Design review: a minibinder against a RidA family protein

The surface of interest on this RidA family protein is a stretch of helix and a neighbouring segment near the N-terminus, together presenting both nonpolar and charged side chains. The binder has 82 residues. All structures and outcomes here come from computation, and none from experiment.

Target sequence: MTHALINPDGLHDPVPFGYSHTAVVPAGTELVLIAGQYGSGPDGAVVSTDFTEQVKQAFFNVGVALAAHGLDLGHVVQLRTYVVNHDVSKLGPIAEAVREGWGANPPTQTLIGVASLAAPDVLFEVEALAARP

Starting binder: SLSDETEEERRERALAWLEFVIEFGLYAFQSEAEKLGIEDSEATREAIREALFEFGKKQMKSARLKVSDETIREVIERVMSQ

Computed backbone of the complex, before any changes:
Amino acid sequence: MTHALINPDGLHDPVPFGYSHTAVVPAGTELVLIAGQYGSGPDGAVVSTDFTEQVKQAFFNVGVALAAHGLDLGHVVQLRTYVVNHDVSKLGPIAEAVREGWGANPPTQTLIGVASLAAPDVLFEVEALAARP
Amino acid sequence: SLSDETEEERRERALAWLEFVIEFGLYAFQSEAEKLGIEDSEATREAIREALFEFGKKQMKSARLKVSDETIREVIERVMSQ
């Protein structure tokens, strides 16, 4: 990891919920910006109508985008997740996908509930900021 | 200002956080049981209840919010009965 994750004692423990409070990226680090990924297959259509399956595919697609730059999920410092009609039941699948990708060292994350995304069948989107070692 | 917060307001904030923590934990533990093919049984529910209690205690301590063990158990029972 080319960045340091710090969870201050003054804040609650965020790791079980799938995020870290802060990340430090050293000056001069090359940043790779990953546009929002949704649960698309190669043809651009969502792979499933199921929220959890769209989450899994969206994170897989982030990995594909990172690989084009010789990076993997471990290089991600910040996520933004966008959830259509968010409620608490949506948190588990997202936290699970993050645990599968990052284990005990999740990037920072902001989750935003939205009314809709670019197409009516898209339920979830994730964008990422990565740091090249 | 949190320094001007009444005792009742502090209790309400702690309960709101506890409810969130328990709802999140229930979903997470139920999802794990489903992935492992574990049937919804009384034994499974008791295991989840115990896991929720431990998770709730840890998260409330981490957030520096005081709640009694009794309150944690009451919230767990309410959330699981939904």

The starting binder, which has no reliable modelled placement on the target, is the first incumbent. Each candidate makes replacements in the incumbent and is compared with it.

When it comes to V21A/A28L/Q59M, predicted binding gets worse. The first two replacements lie in the binder's first helix and the third in its second. Neither design docks convincingly, so contacts cannot explain the difference.

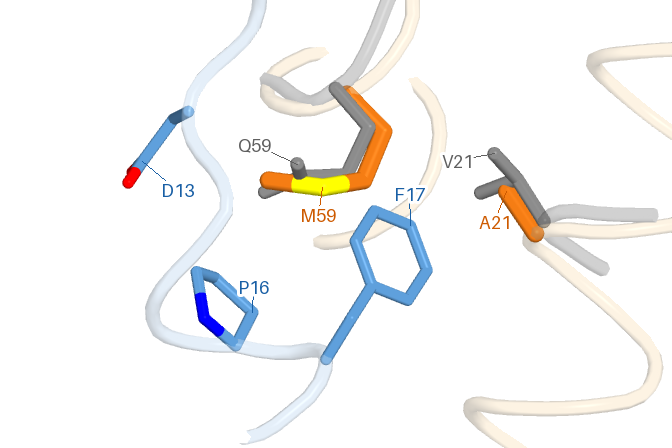
Q59M and V21A near target D13, P16 and F17, with old side chains gray, new ones orange and target residues blue. Only one of the repeated predictions is pictured each time, with dashes for its possible hydrogen bonds; the description keeps to bonds found in a majority of the models.

Introduced into this binder, F24V/E32D is a predicted improvement, and becomes the incumbent. A credible complex now appears. In the first helix, V24 rests against target F17 and L91, while D32 forms a salt bridge with target R99, despite sitting near the like charge of E96. A smaller side chain at 24 may let the helix settle closer, though either replacement could be responsible.

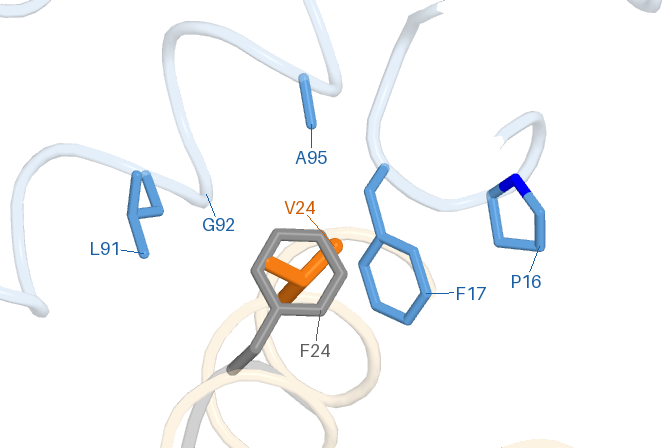
F24V with target P16, F17, L91, G92 and A95.

The binder with E23H/A28L should bind far more avidly than the incumbent, and takes its place. H23 lies against target V88, as the glutamate did. Where alanine only grazed target E96 and R99, L28 fills in against both and reaches A95. Binder D32 also loses its close approach to E96. Leucine plausibly buries the nonpolar stems of those charged residues, but its share is not isolated, and it did not rescue the first candidate.

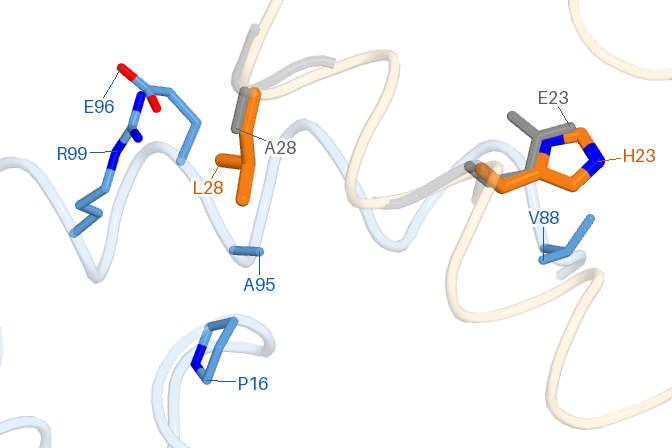
A28L and E23H with target P16, V88, A95, E96 and R99.

With F55M/S62T, both in the second helix, computed binding gets much worse. F55 covered target P16 and F17, whereas methionine reaches only P16. S62 hydrogen-bonded to the backbone of target D13, whereas threonine merely brushes L11, H12 and D13. Its extra methyl may disturb the bonding geometry.

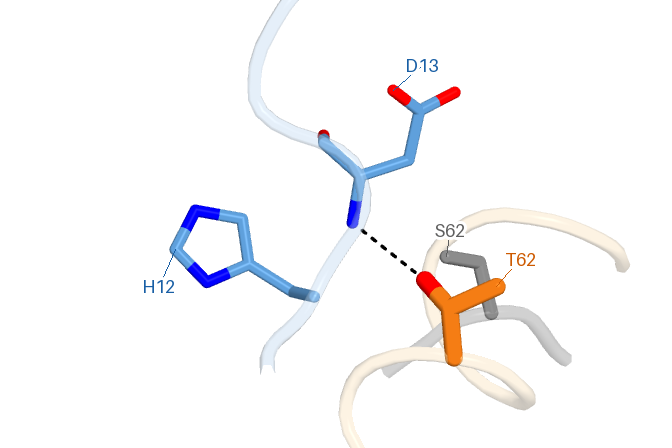
S62T beside target H12 and D13.

F55L/A63L is a large predicted setback. L55 keeps no lasting hold on the target. Binder L63 and S62 now lean on target H12, but binder W17 loses that contact, and binder R64 loses its hydrogen bond to the target's D9 backbone. The new contacts appear to be a poor trade.

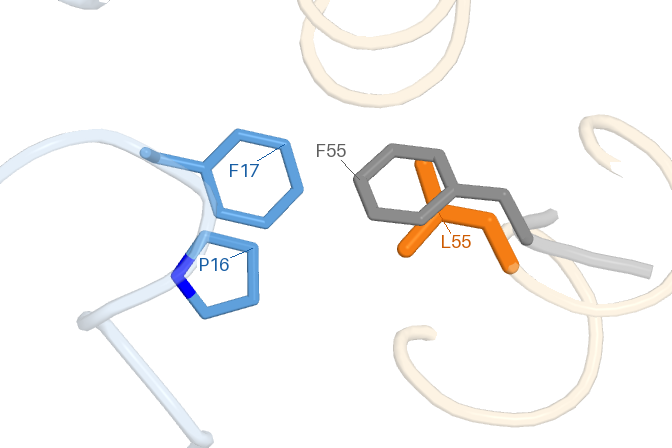
F55L beside target P16 and F17.

The F20W/V24T/Y27Q candidate should bind less avidly than the incumbent. W20 keeps target F17 and L91 and adds Y19. However, T24 loses L91, Q27 retains G92 and P93 but loses E96, and binder L28 slips off A95. The two polar substitutes probably fit the target helix less snugly.

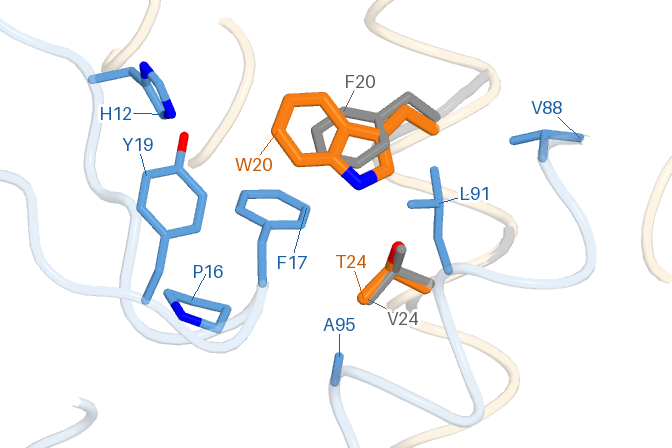
V24T and F20W with target residues including F17, Y19, V88 and L91.

For K35N/Q59N, modelled binding gets worse. K35, on the first helix, formed salt bridges with target E96 and E100, although it was also near R99. The short, neutral asparagine only skims E96. N59 still touches target F17 as glutamine did, so the lost charge pairs are the likelier cause.

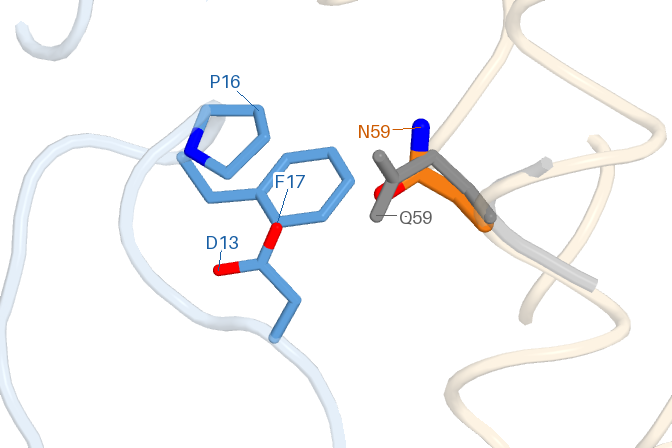
Q59N with target D13, P16 and F17.

K35L/F55Y is a severe setback for predicted binding, leaving no dependable complex. Leucine cannot pair with the target's glutamates, and tyrosine adds a hydroxyl to a ring that lay on target P16 and F17. Either could contribute.

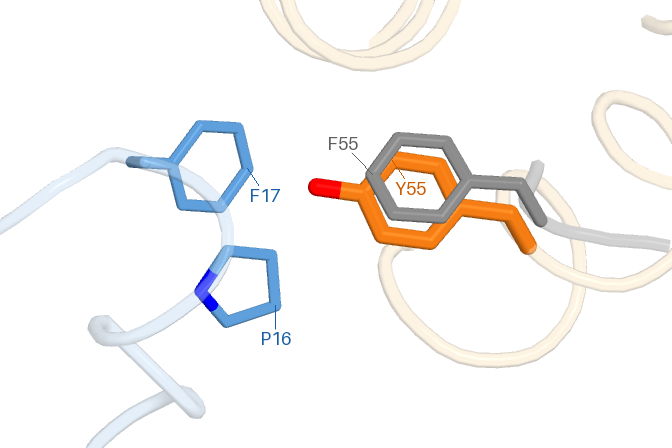
F55Y beside target P16 and F17.

The binder with Y27D/K35P/A63Q should bind far less avidly, and it too lacks a reliable placement. Aspartate would trade the ring lying over target G92, P93 and E96 for a charge likely to repel E96. Proline removes the lysine's salt bridges and may distort the helix. Position 63 had only marginal contact with target H12.

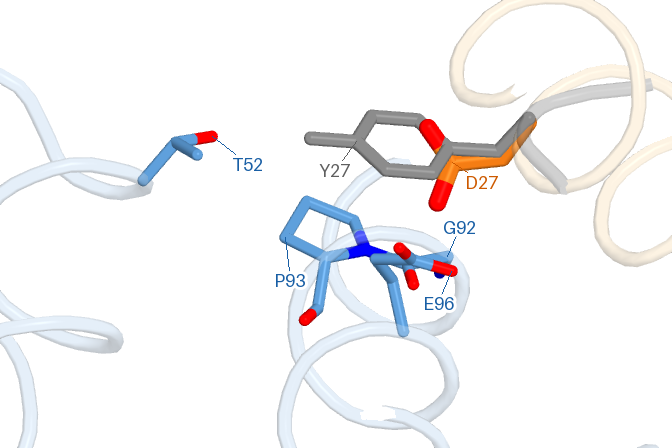
Y27D laid onto the earlier design's pose, with target T52, G92, P93 and E96.

When it comes to V21I/L28Q, predicted binding falls sharply. I21 meets target F17 just as valine did. Q28 keeps only R99 of leucine's partners on the target, and binder D32 again sits near E96. This suggests that position 28 needs nonpolar bulk.

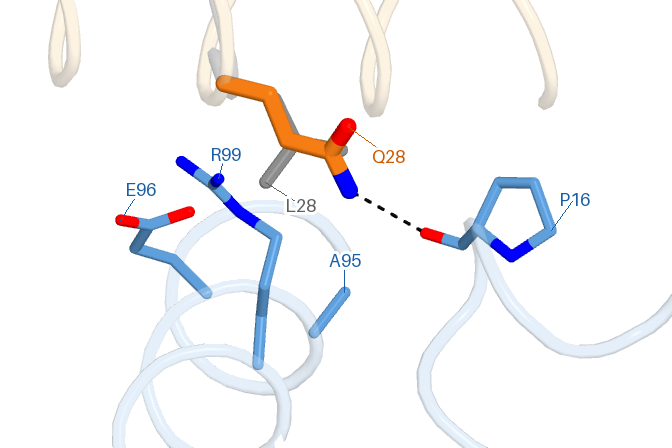
L28Q with target P16, A95, E96 and R99.

H23V/Y27S/L28K is a major computed setback, with no trustworthy docking. It alters three side chains that lay along the target helix from V88 to R99. Serine has little of tyrosine's surface, and lysine would bring positive charge close to target R99, but the effects cannot be separated.

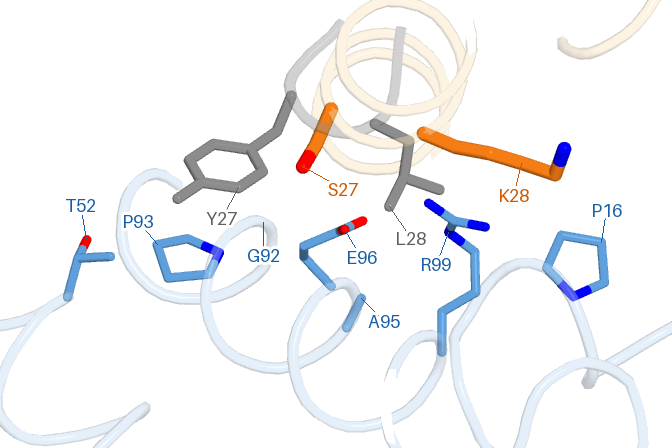
L28K and Y27S with target residues including G92, P93, A95, E96 and R99.

The H23F/Y27L candidate is expected to bind much less avidly, and again no convincing complex forms. Both new side chains are hydrophobic, so greasiness alone seems insufficient over target V88, G92 and P93. Leucine may be a poor substitute for a flat ring at the glycine and proline.

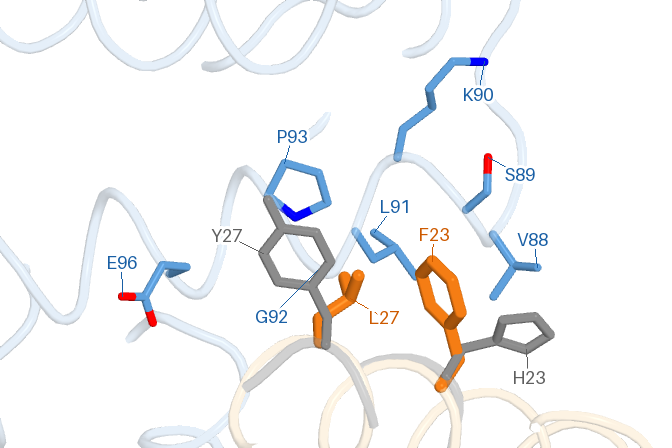
Y27L and H23F laid onto the earlier design's pose, with target residues including V88, G92, P93 and E96.

With F20M/A51L/V67A, predicted binding gets better, and this becomes the incumbent. Phenylalanine touched target F17 and L91, while the flexible methionine lies on V88 and L91. Binder F55 and Q59 both leave F17, and Q59 gains a hydrogen bond to target D13. Positions 51, in the second helix, and 67, in a loop, make no persistent target contact before or after. Methionine may reseat the interface, though those two could act indirectly.

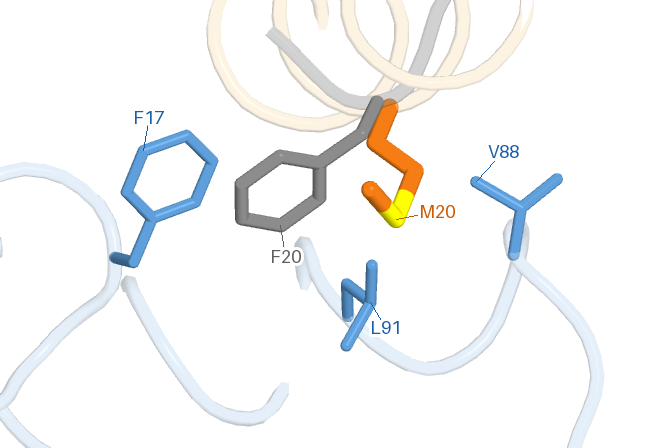
F20M with target F17, V88 and L91.

Introduced into this binder, M20Y/F55L is a large predicted setback. Y20 returns to target F17 and L91, giving up V88, and L55 loses P16. Binder Q59 swaps its hydrogen bond with D13 for contact with F17, and binder R64 loses its bond to the D9 backbone. The hold on the target's N-terminal loop appears to loosen.

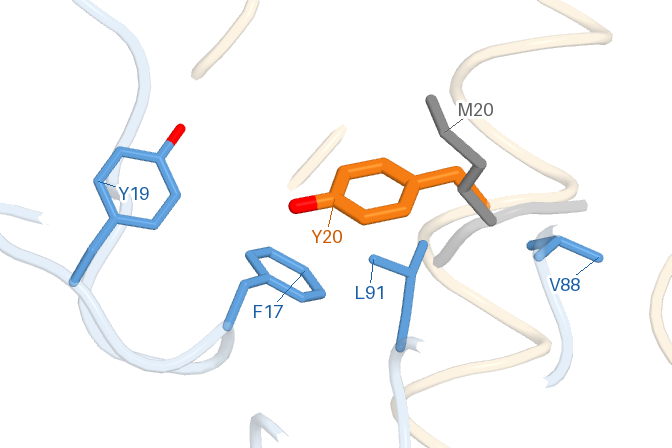
M20Y with target F17, Y19, V88 and L91.

The binder with W17Y/Y27H should bind less avidly than the incumbent. Binder W17 spanned target H12 and F17, but the smaller tyrosine reaches only F17. H27 keeps all of Y27's partners and adds a hydrogen bond to target E96, while binder L28 loses a backbone hydrogen bond to R99. The new bond apparently does not offset the losses.

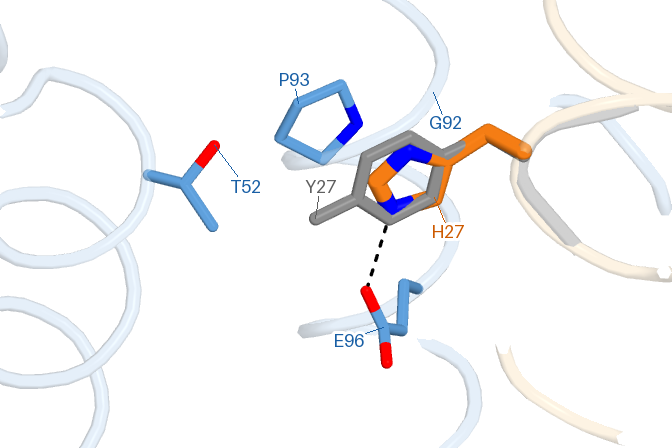
Y27H with target T52, G92, P93 and E96.

For E19R/S31Q, both in the first helix, predicted binding stays about where it was, and the incumbent is retained. Position 19 has no stable target contact with either charge. Q31 still lies against target E96 but lacks serine's hydrogen bond to it, which suggests that bond is dispensable.

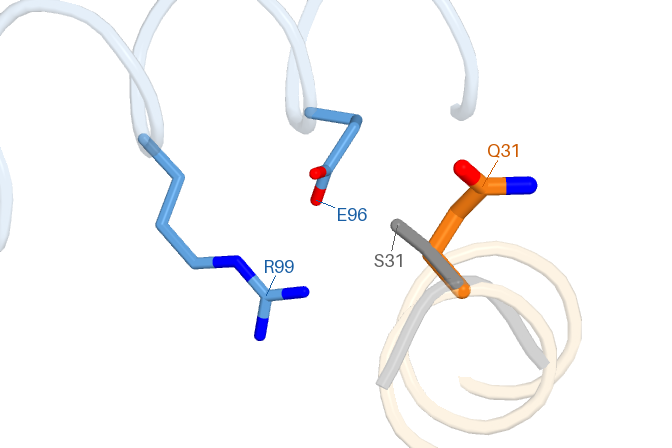
S31Q beside target E96 and R99.

The best design carries F20M/E23H/F24V/A28L/E32D/A51L/V67A. It has a confidently modelled interface and is predicted to bind far better than the start.

Final binder: SLSDETEEERRERALAWLEMVIHVGLYLFQSDAEKLGIEDSEATREAIRELLFEFGKKQMKSARLKASDETIREVIERVMSQ

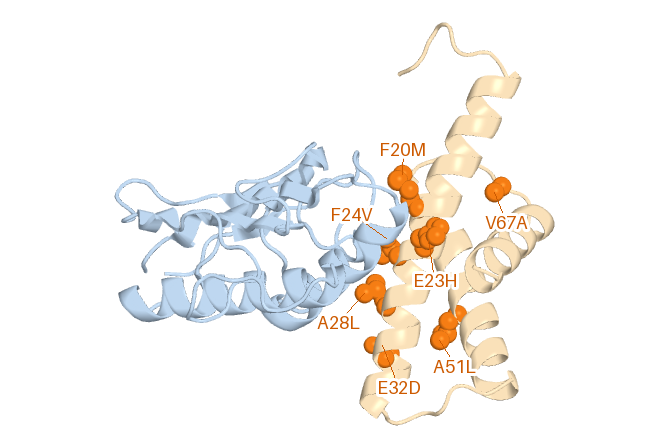
The final complex, with the target pale blue, the binder pale orange and side chains that differ from the start as orange spheres.

Because every candidate combines replacements, the preferences at single positions are inferences. The predictions favor a largely nonpolar face on the binder's first helix: tryptophan at 17 across target H12 and F17, methionine at 20 on V88 and L91, valine at 21 on F17, and a compact valine at 24 on F17 and L91. Along the target helix, they favor histidine at binder position 23 by V88, tyrosine at 27 over G92, P93 and E96, and leucine at 28 against A95, E96 and R99.

Complementary charges finish that face, with binder D32 pairing with target R99 and binder K35 with E96 and E100. Further along the binder, the predictions favor phenylalanine at 55 on target P16, and hydrogen bonds from Q59, S62 and R64 to the target loop at D9, G10 and D13. Binder positions 19 and 31 look tolerant. The changes to avoid are polar side chains at 24 or 28, aromatics in place of M20, a smaller ring at 17, loss of the charge at 35, and any of the substitutes tried for Y27 or F55.